The target is an SMI1/KNR4 family protein from Pseudomonas.

Target sequence: MTPEQFLAKVAFVKQRQPAWFMAQDPDCATLQAVHEAEQSLGVKLPAPYVLFATRLNAGYFAFINLFSVAPDSDWNIVARNAEFDLPDDIVAFSDDGTGGYHAFRIDNGCCLEQVVYHDTDTGETLDTGQGFFDFVIEHAFQPEYFGLQLP

Starting minibinder sequence: SLVEEYKDEAEELAERLSEEDFEDEDDIEEYVMEYVEENMPEISENERAFHIILILIVDRILYLLGR

The predicted pose of the binder on its target:
Amino acid sequence: MTPEQFLAKVAFVKQRQPAWFMAQDPDCATLQAVHEAEQSLGVKLPAPYVLFATRLNAGYFAFINLFSVAPDSDWNIVARNAEFDLPDDIVAFSDDGTGGYHAFRIDNGCCLEQVVYHDTDTGETLDTGQGFFDFVIEHAFQPEYFGLQLP
Amino acid sequence: SLVEEYKDEAEELAERLSEEDFEDEDDIEEYVMEYVEENMPEISENERAFHIILILIVDRILYLLGR
């Protein structure tokens, strides 16, 4: 999925389902906030996530939470990763409220855009087979469940 | 899914809470948030469950009010 296709799908859902976005962070993050988060995490964040963080509002994002790079966010990615007992080779960007985390795997100081799922109860990390944009569309908007026909 | 788990309860609550006299969407959000916090502590203590039931209730209220 291209950045333009992703943003078009988000805009479509926001127009039709405004209540799904009522509890987002008030502003998107700055590129400076991205750089500061990368410095604190010791990794480079993936380009699709950086586009999301700087163009859209994080926090509660429809039916999932998406961590923010903004330092004042209740969902700050640095703070949330510091709270969790996660493997050293992943950076969590969302939690499912059940002890599971969606994350990017780290390779040579760079986050891969492929989404993995880490279960803290079992200690297992599983590849979802999705990139970040596809993950967000499927899990935040659940288009099959709600019968949404996204552009 | 948590959406499937809470959908029926959210619709029931929305029908009762939609009888309130709301000025705008922010009033609806605030009222529902306070209601869930006061009446459903096991849900409001779980950030994900709270988020999900909150938007399901508000979305349904807006539908019922024709907004």

The structures and binding effects described here, however plausible, are computed predictions and have not been measured.

The first mutant carries E47P, at a position in binder helix 4 where the glutamate rests against target W75. For this edit, the model expects binding to hold. The proline only grazes target Y60 and W75, which suggests that the glutamate's charge and packing are dispensable. The starting design remains the parent sequence, the best design so far and the one on which each mutant is built.

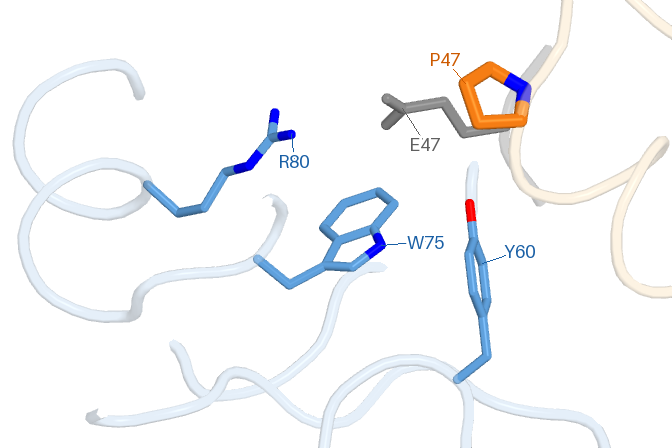
Binder edit E47P, with the old side chain in gray, the new one in orange, and target Y60, W75 and R80 in blue. In every panel, a dashed line is a polar contact in that particular model; the text counts only contacts that most of the models share.

E47G removes the same side chain from beside target W75 altogether. This edit weakens predicted affinity and is dropped. The mutant has no reliably modelled pose, so its contacts are unknown. Since proline is tolerated here, the flexibility of glycine is a likelier cause than the loss of the acid.

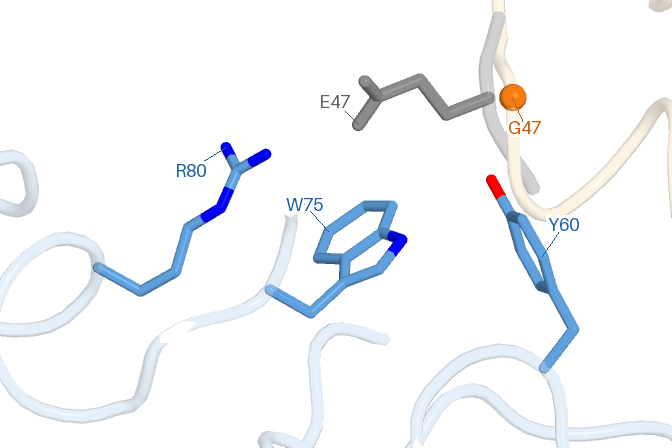
Binder edit E47G, shown with target Y60, W75 and R80.

V3I enlarges a residue in binder helix 1 that packs against target F63, Y145 and F146. In this mutant, the modelled interaction is preserved. Isoleucine meets the same aromatic residues, and its extra carbon apparently adds little to what valine provides. The parent sequence keeps V3.

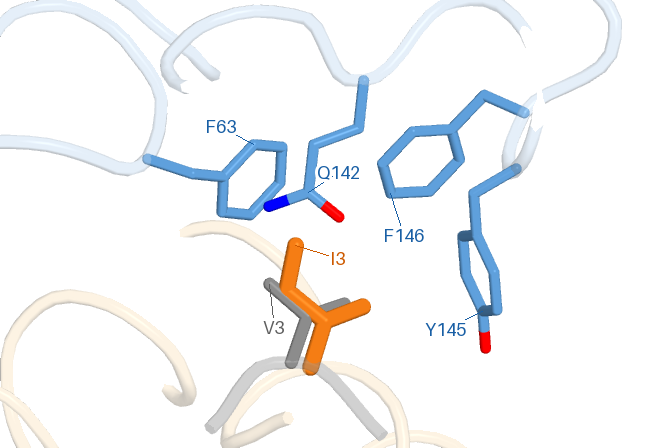
Binder edit V3I, shown with target F63, Q142, Y145 and F146.

The next mutant combines E29K in binder helix 2 with I55V in helix 4. E29 lies against target M22, and I55 against target W20, A62 and F63. The pair amounts to a predicted upgrade to binding and enters the parent sequence. K29 brushes target M22 and A23, while V55 keeps target W20 and F63 and exchanges A62 for M22. The smaller valine may fit this hydrophobic surface better, or the charge reversal may help, but neither edit is tested alone.

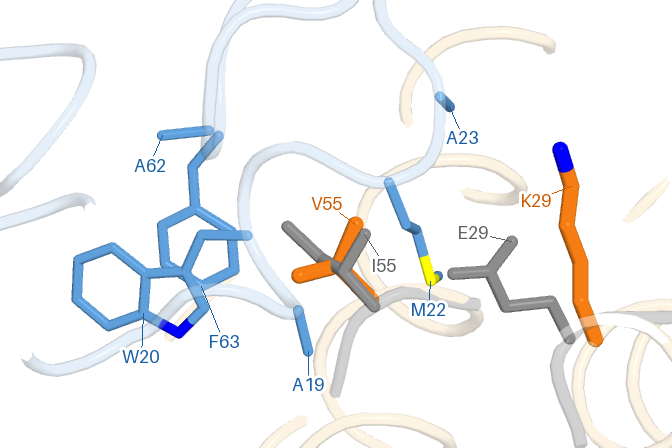
Binder edits I55V and E29K, shown with target W20, M22, A23, A62 and F63.

K7M and V55T alter a helix 1 lysine that leans on target Y145 and the new valine among target W20, M22 and F63. Swapping them in is predicted to leave a far weaker binder, and both are discarded. No dependable pose emerges. Threonine is shaped like valine but would bring a hydroxyl into a nonpolar patch, a plausible penalty, although the loss of the lysine may also count.

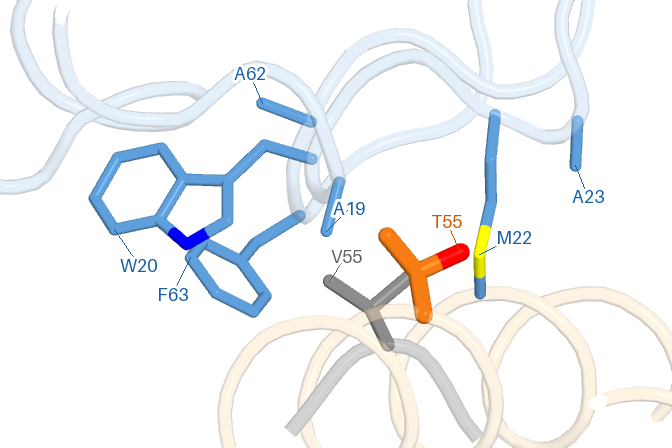
Binder edit V55T, laid onto the pose of the parent sequence, with target W20, M22, A62 and F63.

E4F replaces another helix 1 residue that lies against target Y145. For this edit, the model expects binding to fall, so E4 stays. Two aromatic rings might seem natural partners, but the mutant cannot be placed on the target with confidence, and there are no contacts to explain the result.

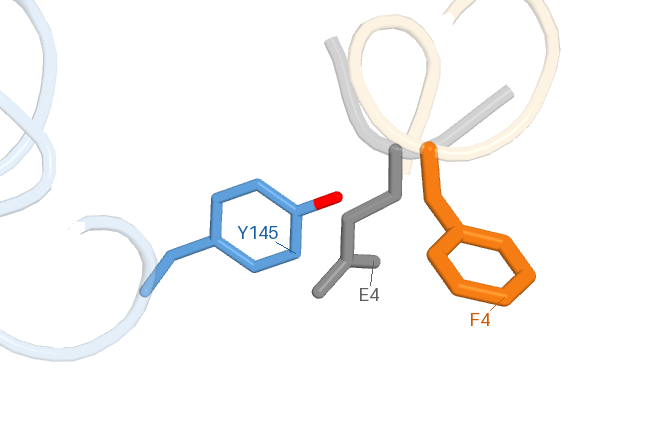
Binder edit E4F, shown with target Y145.

E4Q and L56E change that same glutamate beside target Y145 and a helix 4 leucine that touches target F63. Together they greatly weaken predicted affinity, and neither is kept. The bound pose is uncertain. Burying a carboxylate against a phenylalanine is usually costly, which makes L56E the likelier cause, though a share for E4Q cannot be excluded.

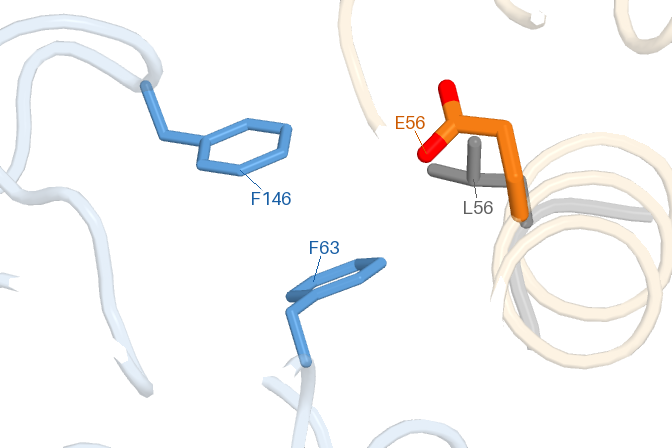
Binder edit L56E, shown with target F63 and F146.

L54F enlarges a helix 4 residue that, in the parent sequence, only just reaches target M22. In this mutant, the computed interaction is about as strong as before. The phenylalanine makes fuller contact with the methionine, so more packing at this spot seems to bring no net benefit. The edit is not carried forward.

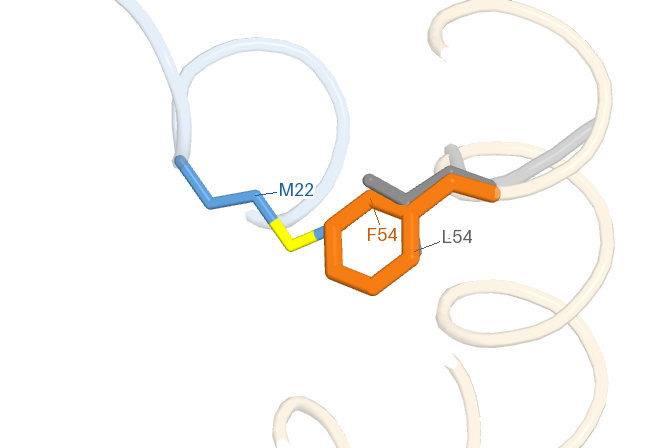
Binder edit L54F, shown with target M22.

R48E reverses a charge in helix 4, where the arginine hydrogen-bonds to the backbone of target F63 and D95 and rests on target I64 and D96. It counts as a neutral edit for predicted binding, and R48 stays. The glutamate lies along target D95, D96 and G97, with its charge close to the like charge of D95. That this is tolerated suggests that the acidic loop does not need a positive partner.

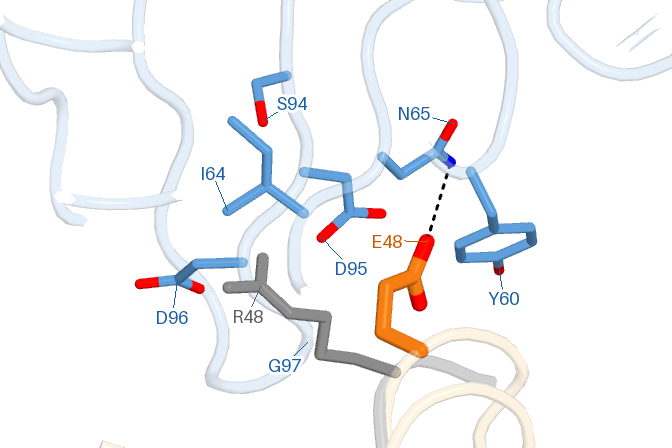
Binder edit R48E, shown with target I64, N65, D95, D96 and G97.

R48H puts a compact ring in place of the same arginine, with its bonds to the backbone of target F63 and D95. Swapping in histidine is expected to give a stronger binder, and the edit joins the parent sequence. H48 keeps the backbone hydrogen bond to target D95 and packs against target W75, D95, D96 and G97. The ring probably suits this site because it can hydrogen-bond while also presenting a flat face to the tryptophan and the loop.

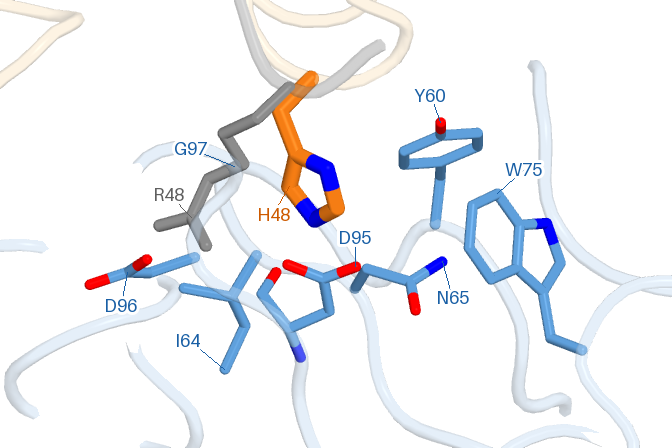
Binder edit R48H, shown with target Y60, N65, W75, D95, D96 and G97.

L2Y and N46I are made together. L2, in binder helix 1, skims target D96, and N46, in a binder loop, hydrogen-bonds to the backbone of target G97. For this pair, the model expects binding to hold, and the parent sequence is unchanged. Y2 makes only glancing contact with target D96, G97 and T98, and I46 has no consistent partner. Both positions appear peripheral, unless the effects of the two edits cancel.

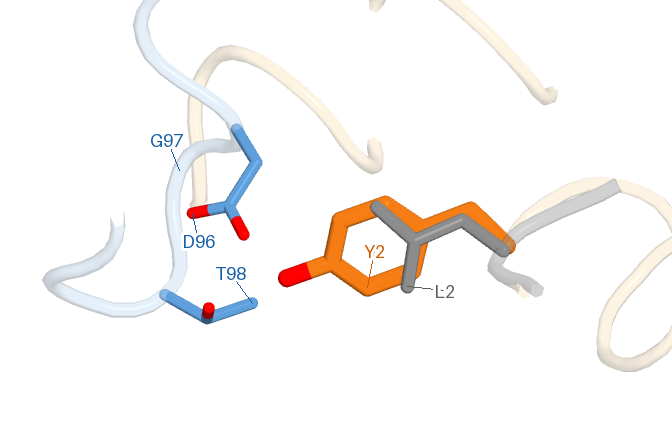
Binder edit L2Y, shown with target D96, G97 and T98.

E47P returns, now with L54S. In the parent sequence, these helix 4 residues lie against target W75 and M22, respectively. The combination improves predicted affinity, and both edits are carried forward. The backbone of P47 hydrogen-bonds to target Y60, S54 scarcely reaches target M22, and binder D59 loses its contact with target A19. Proline may hold the backbone in a favorable position for the new bond. It is neutral alone in the starting design, however, so the gain may depend on S54 or on edits adopted since, such as the neighboring H48.

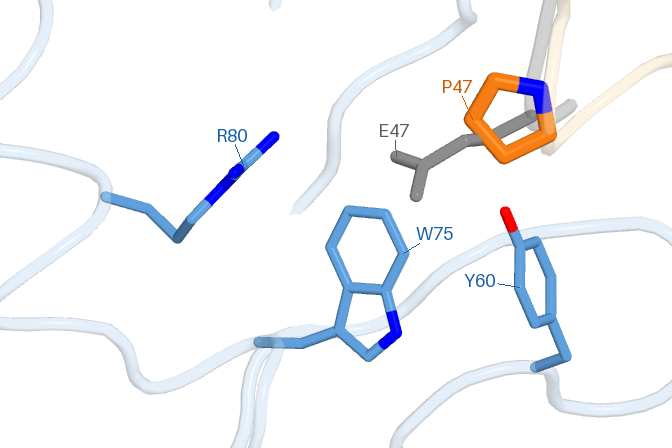
Binder edit E47P, shown with target Y60, W75 and R80.

N46D puts a charge on the binder loop residue that now only grazes target G97. In this mutant, the modelled interaction is preserved, and the edit is not adopted. D46 makes no lasting contact with the target, while binder K29 gains a hydrogen bond to the backbone of target M22. The result again suggests that the side chain at binder position 46 contributes little.

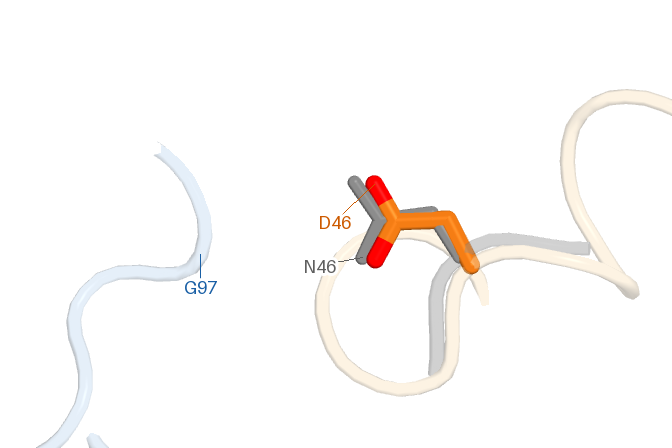
Binder edit N46D, shown with target G97.

H48K replaces a histidine that by now touches target Y60, N65, W75, D95, D96 and G97 and hydrogen-bonds to both the backbone and the side chain of D95. The edit is a large downgrade to predicted binding, and H48 is retained. Lysine bonds to the backbone of target D95 and D96 but packs against D96 alone. A flexible chain apparently cannot fill the site as the ring does, and its positive charge does not make up the difference.

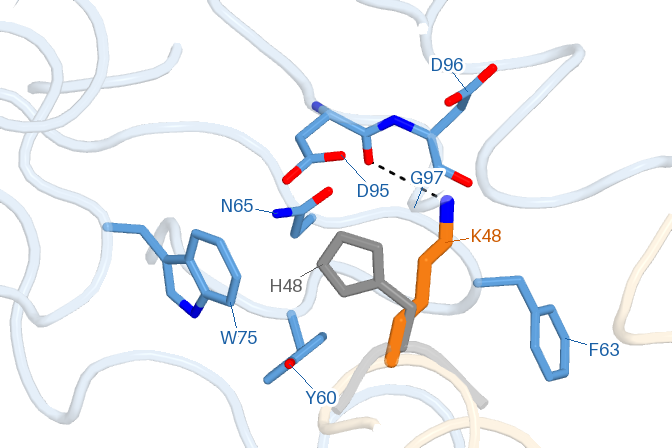
Binder edit H48K, shown with target Y60, N65, W75, D95, D96 and G97.

L56E and D59E both fall in helix 4, where L56 rests on target F63 and D59 on target W20. Swapping in the two glutamates is predicted to leave a much weaker binder, so neither is kept. The model finds no convincing pose. Both mutants containing L56E fare very poorly, which points to a cost for charge beside target F63, although each carries a second edit.

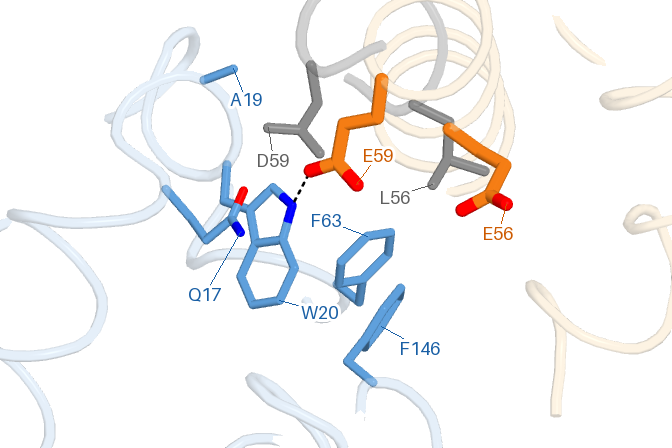
Binder edits D59E and L56E, shown with target Q17, A19, W20, F63 and F146.

L62V shortens a helix 4 residue that has only marginal contact with target A19. For this edit, the model expects binding to stay about the same. Valine makes no regular contact with the target, so the position probably lies at the rim of the interface. The parent sequence keeps L62.

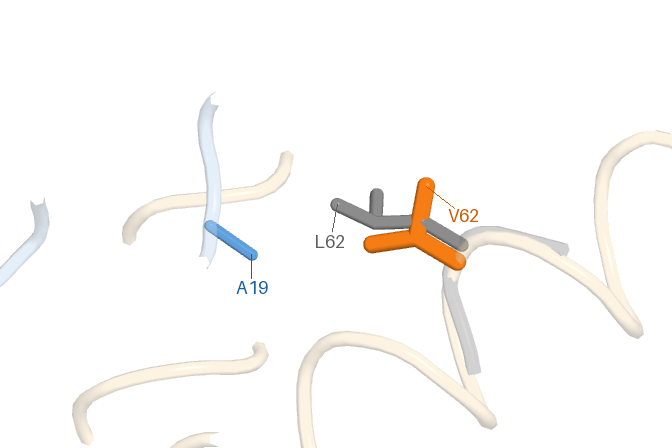
Binder edit L62V, shown with target A19.

E25L changes a helix 2 glutamate that has no stable partner on the target. The edit raises predicted affinity and enters the parent sequence. L25 packs against target P18, and binder K29 gains a hydrogen bond to the backbone of target M22. That bond also appears in the neutral N46D mutant, so the new nonpolar contact with the proline ring is the likelier source of the gain.

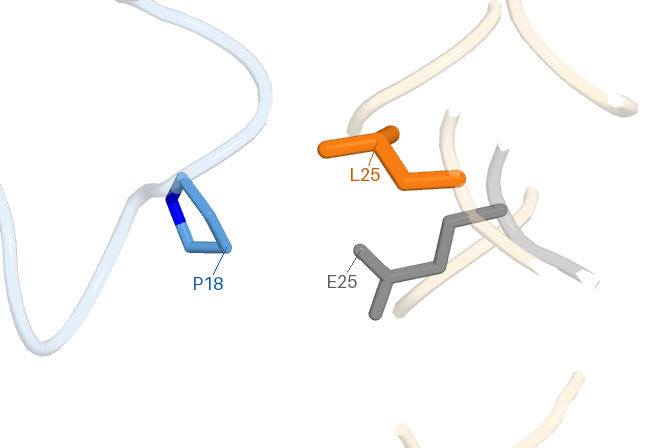
Binder edit E25L, shown with target P18.

K7A and S54Y trim the helix 1 lysine that lies against target Y145 and enlarge the helix 4 serine that skims target M22. In this mutant, the computed interaction is weakened, and both edits are dropped. A7 hardly reaches target Y145, while Y54 packs against target M22. Elsewhere, binder N46 gains a bond to the backbone of target G97, but binder L25 and V58 lose their packing on target P18 and A19, and binder K29 loses its bond to target M22. The cause may be reduced cover of target Y145, a bulky tyrosine displacing nearby contacts, or both.

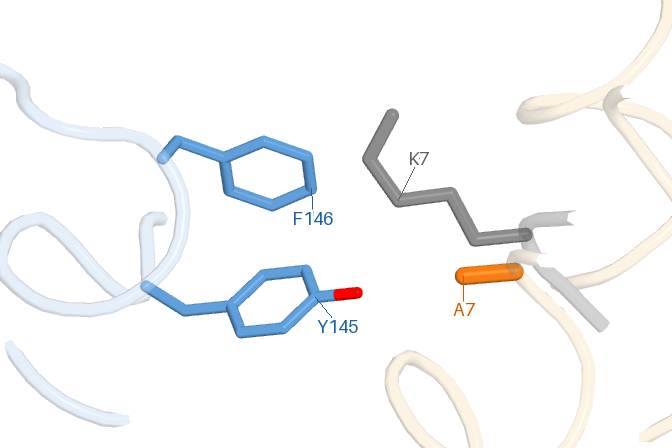
Binder edit K7A, shown with target Y145 and F146.

L56F places an aromatic ring in helix 4 where leucine touches target F63. It proves a large downgrade to predicted binding, and L56 stays. F56 reaches target F63, Y145 and F146, but binder V3 loses target F146 and binder E4 loses target Y145. Binder L25 also shifts from target P18 to A19, while binder N46 and H48 gain hydrogen bonds to the target's G97 backbone and Y60, respectively. The larger ring seems to crowd helix 1 away from the aromatic patch, at a cost that the new contacts do not repay.

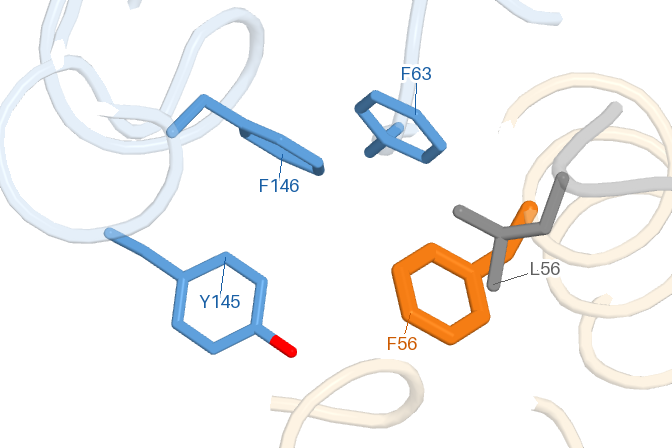
Binder edit L56F, shown with target F63, Y145 and F146.

The best design overall carries E25L, E29K, E47P, R48H, L54S and I55V. It is predicted to bind far better than the starting design, and its interface is modelled with confidence.

Final sequence: SLVEEYKDEAEELAERLSEEDFEDLDDIKEYVMEYVEENMPEISENPHAFHIISVLIVDRILYLLGR

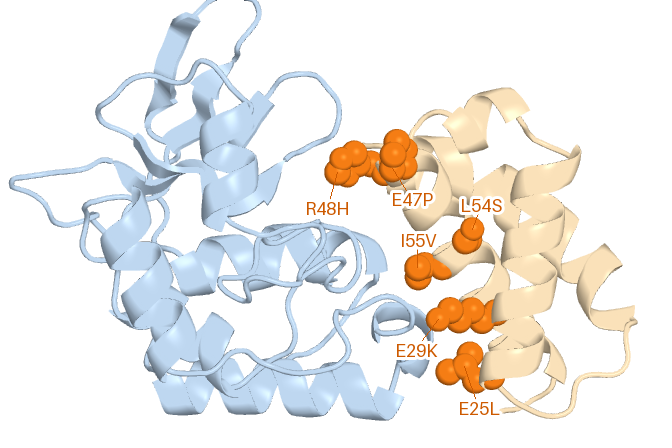
The whole final complex, with the target in pale blue, the binder in pale orange, and the side chains that differ from the start as orange spheres.

The predictions favor a binder that covers the target's hydrophobic surface with aliphatic side chains of moderate size. Binder V3, I52, V55 and L56 surround target F63, with V55 also reaching target W20 and M22, and binder V3, E4 and K7 lie against target Y145. Binder V58 and D59 extend this surface over target A19, M22 and W20. From helix 2, the favored additions are a leucine at position 25 against target P18 and, less certainly, a lysine at 29 bonded to the backbone of target M22.

At the more polar end of the site, the predictions favor histidine at binder position 48, packed between target W75 and the loop from D95 to G97, over arginine, lysine or glutamate. Nearby, binder H51 rests on target Y60 and bonds to the backbone of target A62. Binder P47 bonds to target Y60 through its backbone and is favored in combination with a small serine at 54. Binder positions 2, 46 and 62 appear tolerant of the edits tried.

The predictions argue against glycine at binder position 47, lysine at 48, and phenylalanine at 4 or 56. On the weaker evidence of paired edits, they also disfavor a charge at 56, a polar side chain at 55, and trimming 7 while enlarging 54. Opposite charge and added bulk are not enough on this target, and the favored side chains are those that fit their own site while leaving the main contacts in place.